# Shaping a minibinder against a Blastocystis DNA-binding family protein

A leucine sits on a helix otherwise rich in glutamines and charged residues, offering a nonpolar foothold in polar surroundings. It belongs to the target, a double-stranded DNA-binding family protein from Blastocystis, whose sequence here may represent a single domain.

Target sequence: MAGMQNQQQAKEQQQAQEEARKKLLHSLIDTEARARLGRIALVDPAKARSIEDRIIVLAQQGNIGTVTDAQVKAILEGMDTAAHTTVTIKRTKNFDDDDDDIDDDF

The starting design is a helical minibinder of 92 residues: EEEEEEEEEEDLFKILKTLQQFAKQKLAQIKAKAKENGDDDDAKTKRIEAAEKKIEKAASSLDQALKKKNPKSVKPLLAFFLVLLQELQNLN

Backbone model:
Amino acid sequence: MAGMQNQQQAKEQQQAQEEARKKLLHSLIDTEARARLGRIALVDPAKARSIEDRIIVLAQQGNIGTVTDAQVKAILEGMDTAAHTTVTIKRTKNFDDDDDDIDDDF
Amino acid sequence: EEEEEEEEEEDLFKILKTLQQFAKQKLAQIKAKAKENGDDDDAKTKRIEAAEKKIEKAASSLDQALKKKNPKSVKPLLAFFLVLLQELQNLN
Repeated sequence: MAGMQNQQQAKEQQQAQEEARKKLLHSLIDTEARARLGRIALVDPAKARSIEDRIIVLAQQGNIGTVTDAQVKAILEGMDTAAHTTVTIKRTKNFDDDDDDIDDDF
Repeated sequence: EEEEEEEEEEDLFKILKTLQQFAKQKLAQIKAKAKENGDDDDAKTKRIEAAEKKIEKAASSLDQALKKKNPKSVKPLLAFFLVLLQELQNLN
């Protein structure tokens, strides 16, 4: 078919992209981690989406094993800890082990 | 039974082929829109060229995975195309 479709095909493409996203996340995330994400999505859907985006980026960068509930909690705690300190820090910084192990490229 | 595993791999490869087609189509639409609008910003042109290289690289990787039926590269490729399609939407 030489004449490719326009805006109608774009809508179908977006739907297929969301289905592909769901299938990828389902294959990456274990059952407990999915349950936690579901609970997060009920309270803060944007935060749940951000966690999912982080997982997808990690998968893109290389072979990551199955994402566990602990890894989802760690991502979530990093987001919450940054907000708790009321400083303009974009990544996790806790006071227990505050070495800022990764701020060397800020 | 091996049927379940084979069906899942086949599904993921079909999805990958579909996403590759979508990426090529969306990039072509972006190029056509830029030409129609006379939108020739150098920064946008460089981003379009980078996206084209990403599509070519991903297409080569997908072709290799299909030839060897290697499921190990399916998840990273799927993630790559999802990110690329989002990047292409931002170009639009």

All structures and binding outcomes described here come from computation rather than measurement.

At the start, helix 1 of the binder lays I15, L19 and F22 along the target helix from Q13 to K23. Binder D11 forms a salt bridge with target K23, and binder Q25 hydrogen-bonds to target Q13. From helix 3, binder K75, L78 and L82 gather around the target leucine, L24, while binder A79 meets a second target helix at I56, A59 and Q60. Each round applies several binder mutations to the best design so far.

## Round 1: I15R, F22E, L78H and L85N

The modeled complex suggests that these mutations greatly loosen binding relative to the starting design, and no reliable pose emerges. Originally, binder I15 rests on target A20 and K23, and binder L78 covers target L24. All four mutations exchange a hydrophobic contact residue for a polar or charged one, which probably removes much of the reward for burying this surface.

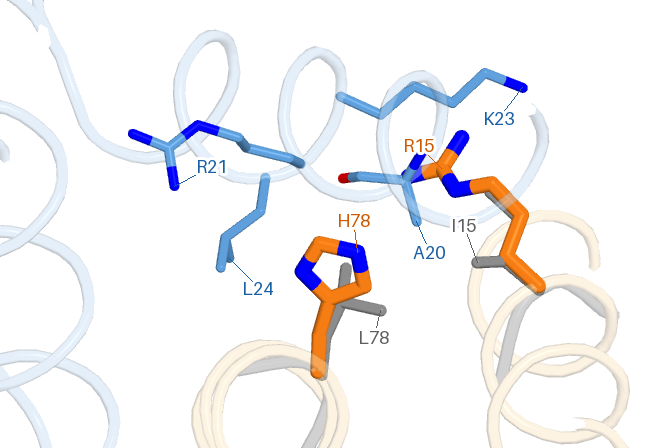
I15R and L78H are overlaid on the earlier pose, with old side chains gray, new ones orange, and target A20, R21, K23 and L24 blue. In every panel, a dashed line is a polar contact in that particular model; a bond that most other predictions lack is treated as absent in the text.

## Round 2: I15F, L19Y, F22Y and L82G

For this variant, the predicted strength of binding shrinks sharply, and its placement is uncertain. Binder L82 normally touches target Q17, A20, R21 and L24, and glycine leaves no side chain to do so. The new rings at binder positions 15 and 19 may also crowd target A20, leaving the interface hollow in one place and overfilled in another.

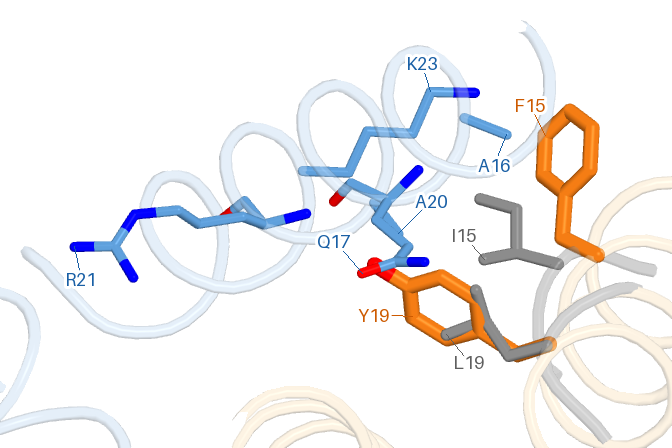
I15F and L19Y are overlaid on the earlier pose beside target Q17, A20 and K23.

## Round 3: K26Y, K75D and A79L

Consider this trio, which is expected to worsen binding severely and yields no dependable complex. Binder K26 has no lasting target contact, but binder K75 lies against target L24 and hydrogen-bonds to the backbone of target S27. Aspartate lacks both the reach and the donor group of lysine. Leucine may also be too large where binder A79 meets target I56, A59 and Q60.

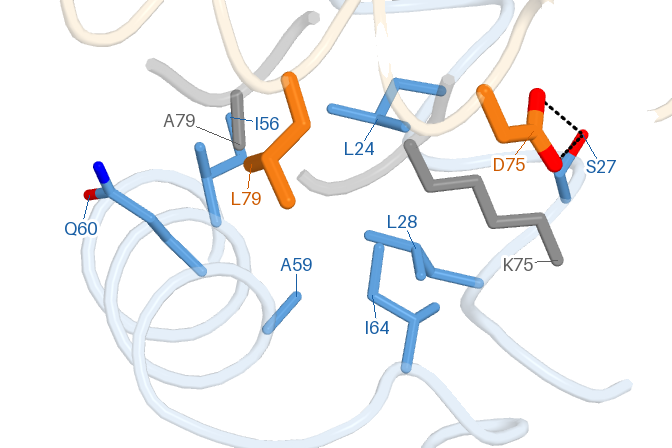
A79L and K75D appear with target L24, S27, I56, A59 and Q60.

## Round 4: L19W, Q29N and P76M

Against the target, this set is predicted to be highly unfavorable, with no convincing pose. Binder L19 sits on target Q17 and A20, whereas binder P76 only grazes the target and Q29 makes no consistent contact. The bulk of tryptophan is therefore a plausible cause, although the mutations are not tested separately.

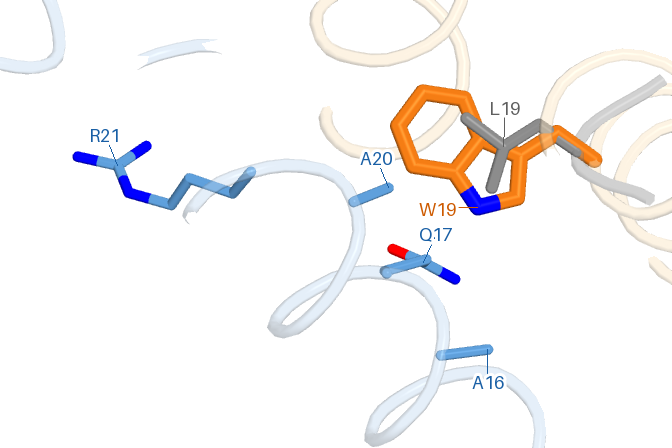
L19W is overlaid on the earlier pose near target A16, Q17, A20 and R21.

## Round 5: F22A, Q29E, F80L and Q89R

Note that these mutations leave predicted affinity about as it is. Binder A22 still touches target Q13 but gives up target A16, binder L80 only brushes target Q60, and binder E29 and R89 have no regular partners. Elsewhere, the salt bridge from binder D11 is lost while binder L12 gains contact with target K23.

Neither phenylalanine seems essential. With no clear gain, however, the starting design remains the best design so far.

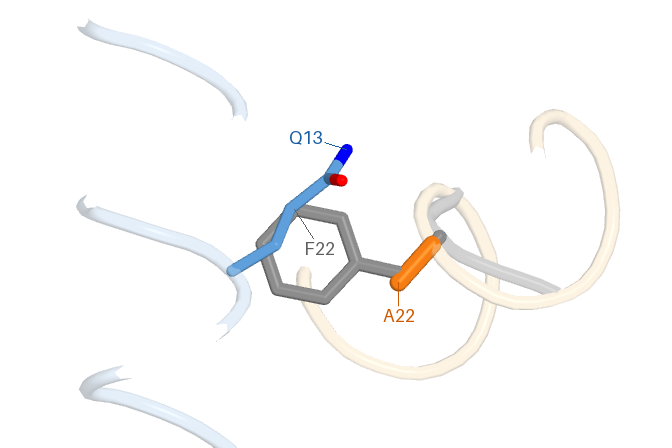
F22A appears beside target Q13, with the old binder laid onto the new pose.

## Round 6: L19I, A79P, F80A and L82Y

Modeling suggests that this combination loosens binding drastically, leaving no trustworthy arrangement. Binder A79 meets target I56, A59 and Q60 from within helix 3, where proline would remove a backbone hydrogen bond and could bend the helix. Tyrosine may also fit poorly where binder L82 lies between target A20, R21 and L24.

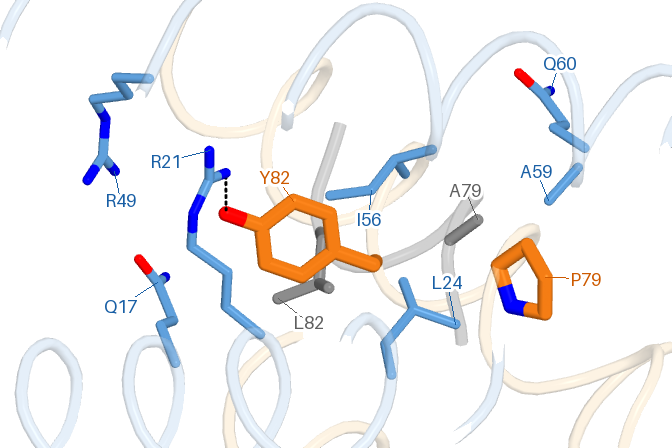
A79P and L82Y appear with target R21, L24, I56, A59 and Q60.

## Round 7: I15L, F22L and L82K

For this variant, computed binding strength falls steeply, and the binder finds no definite position. The helix 1 mutations preserve hydrophobic character. L82K, however, puts a positive charge into the nonpolar contact with target A20 and L24, next to target R21. The cost of burying that charge is a likely contributor.

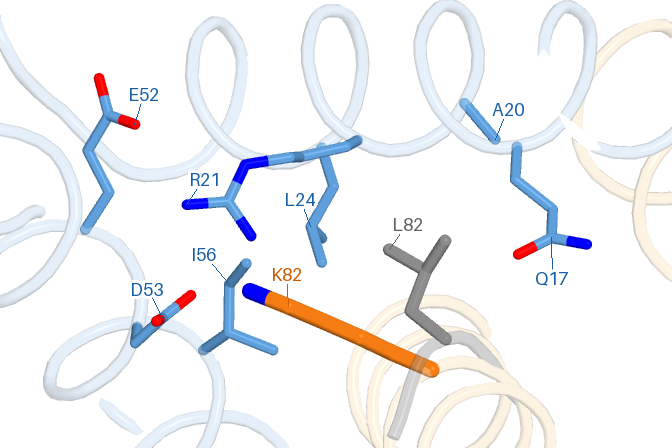
L82K is overlaid on the earlier pose among target A20, R21, L24 and I56.

## Round 8: P76A, F80Y and L82F

Consider these mutations, which make predicted binding much worse and the pose unreliable. Binder P76 and F80 originally lie by target Q60. Phenylalanine keeps binder position 82 nonpolar, but its flat, rigid ring may not fit against target A20, R21 and L24 as leucine does. Shape may matter here as much as hydrophobicity.

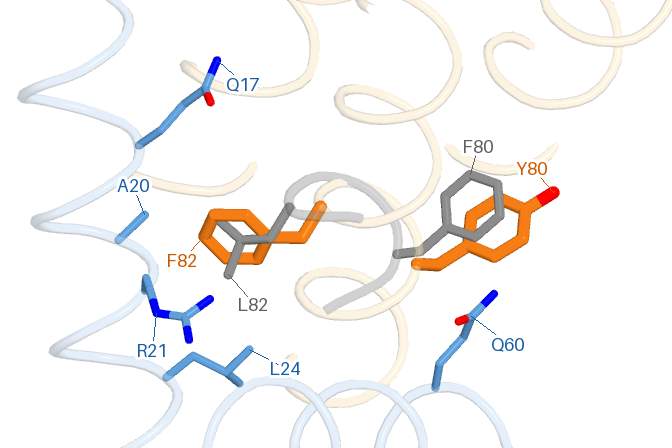
L82F and F80Y appear with target Q17, A20, R21, L24 and Q60.

## Round 9: Q29Y, A79L and L85H

The predicted effect of this set on target binding is strongly unfavorable, and no clear complex forms. Histidine replaces binder L85, which leans on target Q17. A79L recurs with different companions from round 3 and the same result, strengthening the inference that there is little room beside target A59 and Q60.

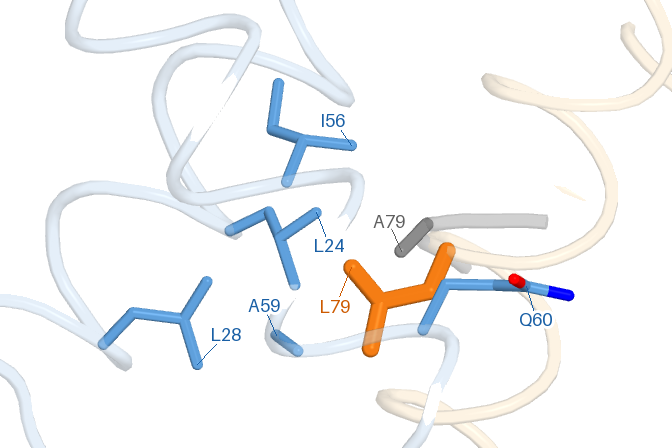
A79L appears among target L24, L28, I56, A59 and Q60.

## Round 10: I15V, Q25T, L78P and Q89L

Note that this combination greatly weakens modeled affinity, leaving the pose in doubt. Proline removes the binder leucine that covers target L24 and probably disturbs helix 3. Valine and threonine are shorter than the residues they replace, so the packing on target A20 and the hydrogen bond to target Q13 may suffer too.

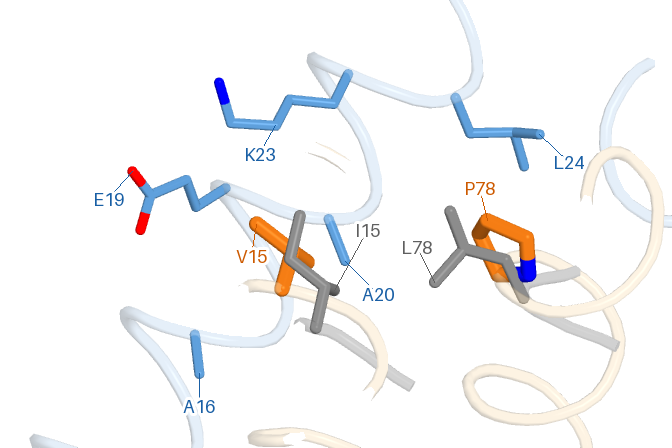
I15V and L78P appear with target A20, K23 and L24.

## Round 11: L16S, Q20M and F80R

The modeled complex suggests that these mutations tighten binding relative to the starting design. Binder positions 16 and 20 have no persistent target contact before or after, and binder R80 only skims target Q60, where phenylalanine packed.

The gains lie elsewhere: binder E8 hydrogen-bonds to target H26, and binder D11 and L12 settle against target K23. Meanwhile, binder Q25 loses its bond to target Q13, and binder K75 its packing on target S27. The binder may sit a little differently, but the contacts do not reveal which mutation helps. All three are carried forward in the best design so far.

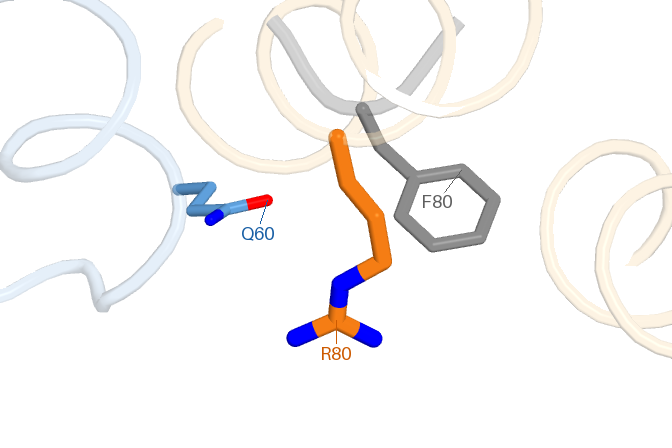
F80R appears beside target Q60.

## Round 12: K75E, P76A and R80E

For this variant, expected binding strength drops far below that of the round 11 design, with no credible pose. Glutamate cannot donate the hydrogen bond that binder K75 gives to the backbone of target S27. Binder P76, now resting on target Q60 and G62, is also replaced. The two charge reversals may additionally be unwelcome to a target that is acidic overall.

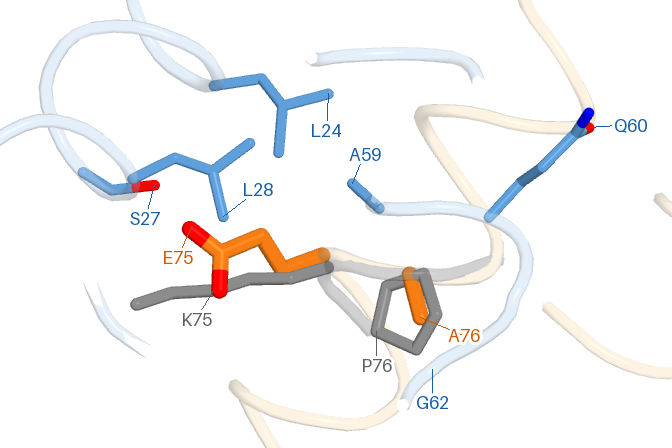
K75E and P76A are overlaid on the earlier pose near target L24, S27, Q60 and G62.

## Round 13: E8R, I15K, F22L and V83D

Consider this set, which is computed to worsen binding greatly and leaves the complex ill defined. In the best design so far, binder I15 touches target A16, E19, A20 and K23, so lysine would bring a charge against two alanines. E8R also replaces the hydrogen-bond partner of target H26, and V83D puts a carboxylate near nonpolar target I56. Any of these could contribute.

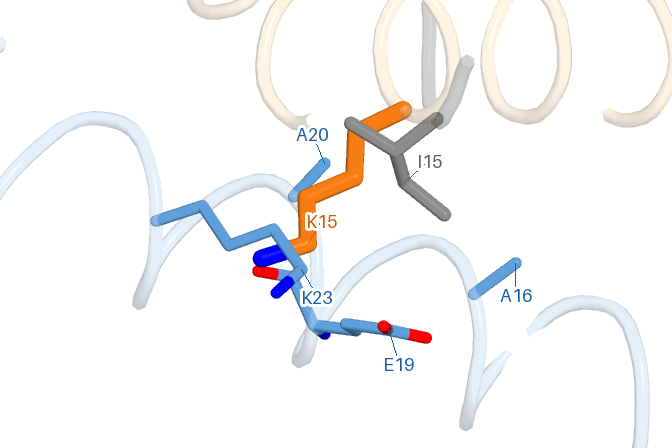
I15K is overlaid on the earlier pose beside target A16, E19, A20 and K23.

## Round 14: L12R, I15R and L82V

Paired with the target, this variant is predicted to be very unfavorable and cannot be placed reliably. Binder L12 and I15 both lie against target K23, where two arginines would probably meet repulsion. At binder position 82, valine is shorter than leucine and may fall short of target A20 and R21.

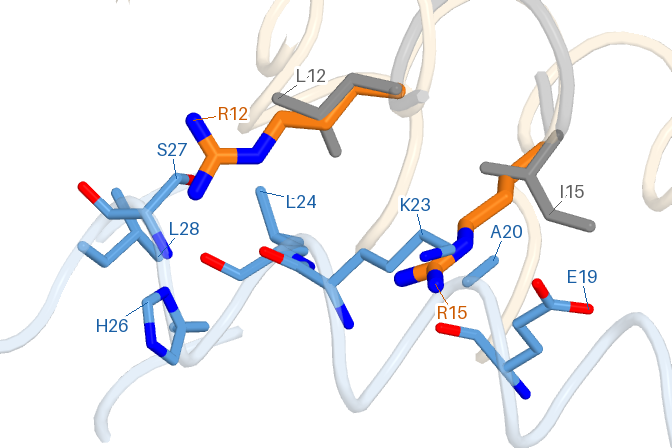
I15R and L12R are overlaid on the earlier pose near target A20, K23 and L24.

## Round 15: F22I, K53R, P76I and Q86P

Note that these mutations improve predicted affinity over the round 11 design. Binder I76 keeps the contacts of proline with target Q60 and G62 and extends to target I64, a natural partner for a branched hydrocarbon side chain. Binder I22 retains only target Q13, while binder R53 and P86 make no sustained target contact.

Elsewhere, binder K72 reaches target I64, binder L82 reaches target I56, and binder Q25 regains its bond to target Q13. Some contacts lapse, including that of binder L12 with target L24. Better coverage of the target loop is a reasonable explanation, though no mutation is isolated. All four join the best design so far.

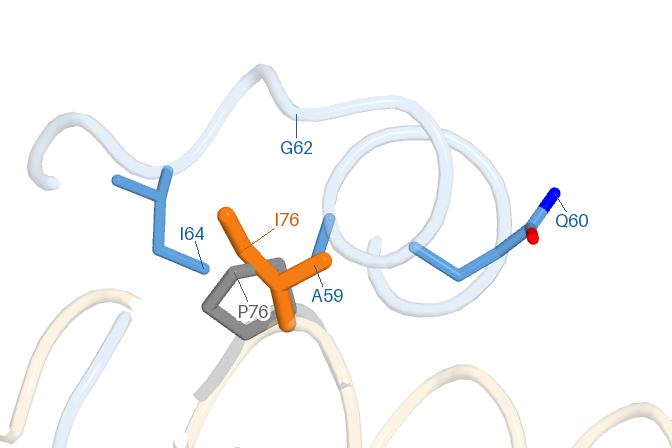
P76I appears with target A59, Q60, G62 and I64.

## Round 16: E8T, K72S, I76Y and L85S

The modeled complex suggests that this set loosens binding relative to the round 15 design. Binder Y76 still touches target Q60 and G62, but neither it nor binder S72 holds target I64. Binder T8 loses target H26 and S27. A new hydrogen bond from binder S85 to target Q17 replaces leucine packing and apparently does not offset these losses.

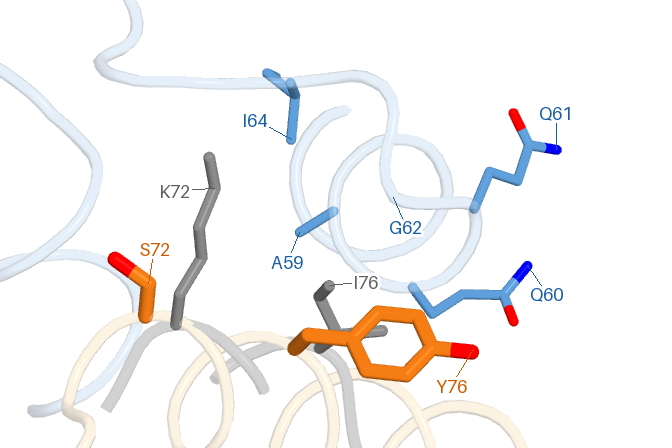
I76Y and K72S appear with target Q60, G62 and I64.

## Round 17: T18I, L19F, K75L and R80W

For this variant, predicted binding strength shrinks dramatically, and no secure pose remains. Tryptophan replaces binder R80, which now hydrogen-bonds to the backbone of target Q60, and leucine shortens the reach of binder position 75 across target L24. Phenylalanine at binder position 19 may crowd target Q17 and A20. Adding hydrophobic surface does not by itself improve a fit.

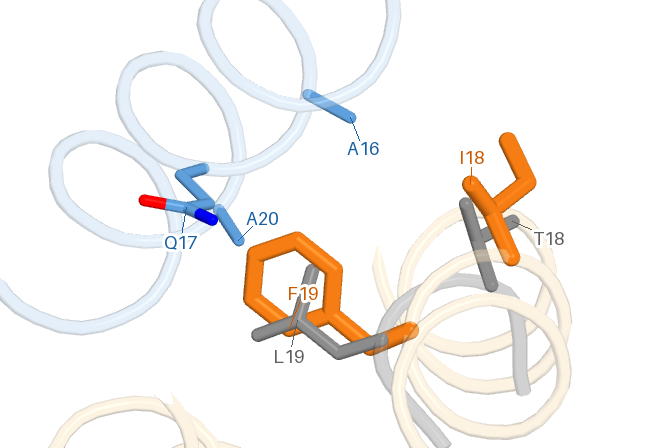
L19F and T18I appear beside target A16, Q17 and A20.

## Round 18: E8K, K26V and K75N

Consider this trio, which worsens modeled binding. Binder K8 touches target H26 without the hydrogen bond that glutamate makes, and binder V26 is marginal to the interface. Binder N75 keeps target L24 and adds a hydrogen bond to target S27. However, binder K72 and I76 both release target I64, and binder Q25 loses its bond to target Q13. These losses seem to outweigh the local gain.

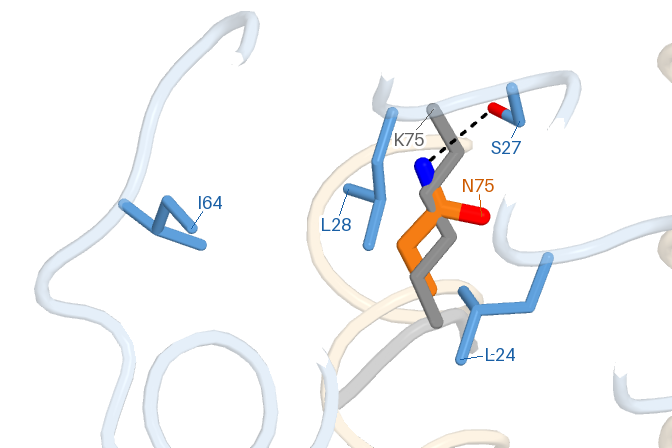
K75N appears with target L24, S27, L28 and I64.

## Round 19: E8Y, D11R, A79Q and L82W

For target binding, this combination is computed to be deeply unfavorable, with no settled pose. D11R turns the salt bridge with target K23 into a meeting of like charges, and E8Y removes the carboxylate that bonds to target H26. Glutamine and tryptophan probably overfill the spaces that binder A79 and L82 occupy between the target helices.

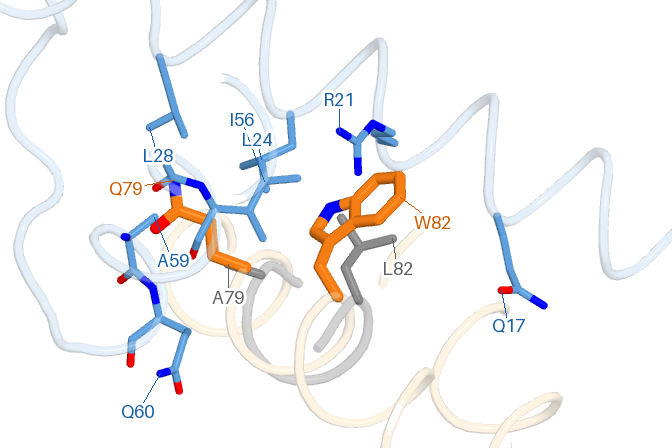
L82W and A79Q are overlaid on the earlier pose among target R21, L24, I56, A59 and Q60.

## The resulting design

The best design overall comes from round 15 and carries L16S, Q20M, F22I, K53R, P76I, F80R and Q86P. It is predicted to bind far better than the starting design, and its interface is modeled with confidence.

Final sequence: EEEEEEEEEEDLFKISKTLMQIAKQKLAQIKAKAKENGDDDDAKTKRIEAAERKIEKAASSLDQALKKKNPKSVKILLARFLVLLPELQNLN

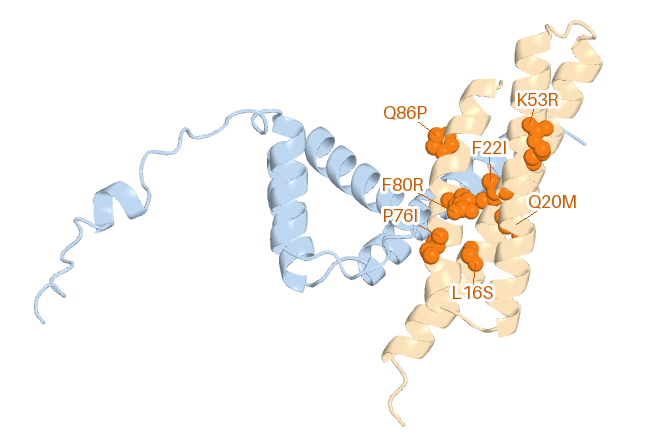
The final complex shows the target in pale blue and the binder in pale orange, with side chains that differ from the start as orange spheres.

## What this target wants from a binder

The predictions favor an aliphatic core: binder I15 and L19 on target A20, binder L78 on target L24, binder L82 against target A20, R21 and I56, and a small binder A79 against target A59 and Q60. Every variant altering one of these positions is predicted to bind far worse, although always alongside other mutations.

Around that core, the predictions favor acidic binder E8 and D11 facing target H26 and K23, and binder I76 and K72 covering target I64. They also favor long basic side chains at binder positions 75 and 80, by target L24 and Q60, with binder L85 on target Q17 and binder Q25 hydrogen-bonding to target Q9 and Q13. Binder positions 22 and 80 need no aromatic ring.

The changes to avoid, by these predictions, are charges, rings or prolines in the core, extra bulk at binder position 79, reversed charges at the rim, and loss of contact with the target loop at I64.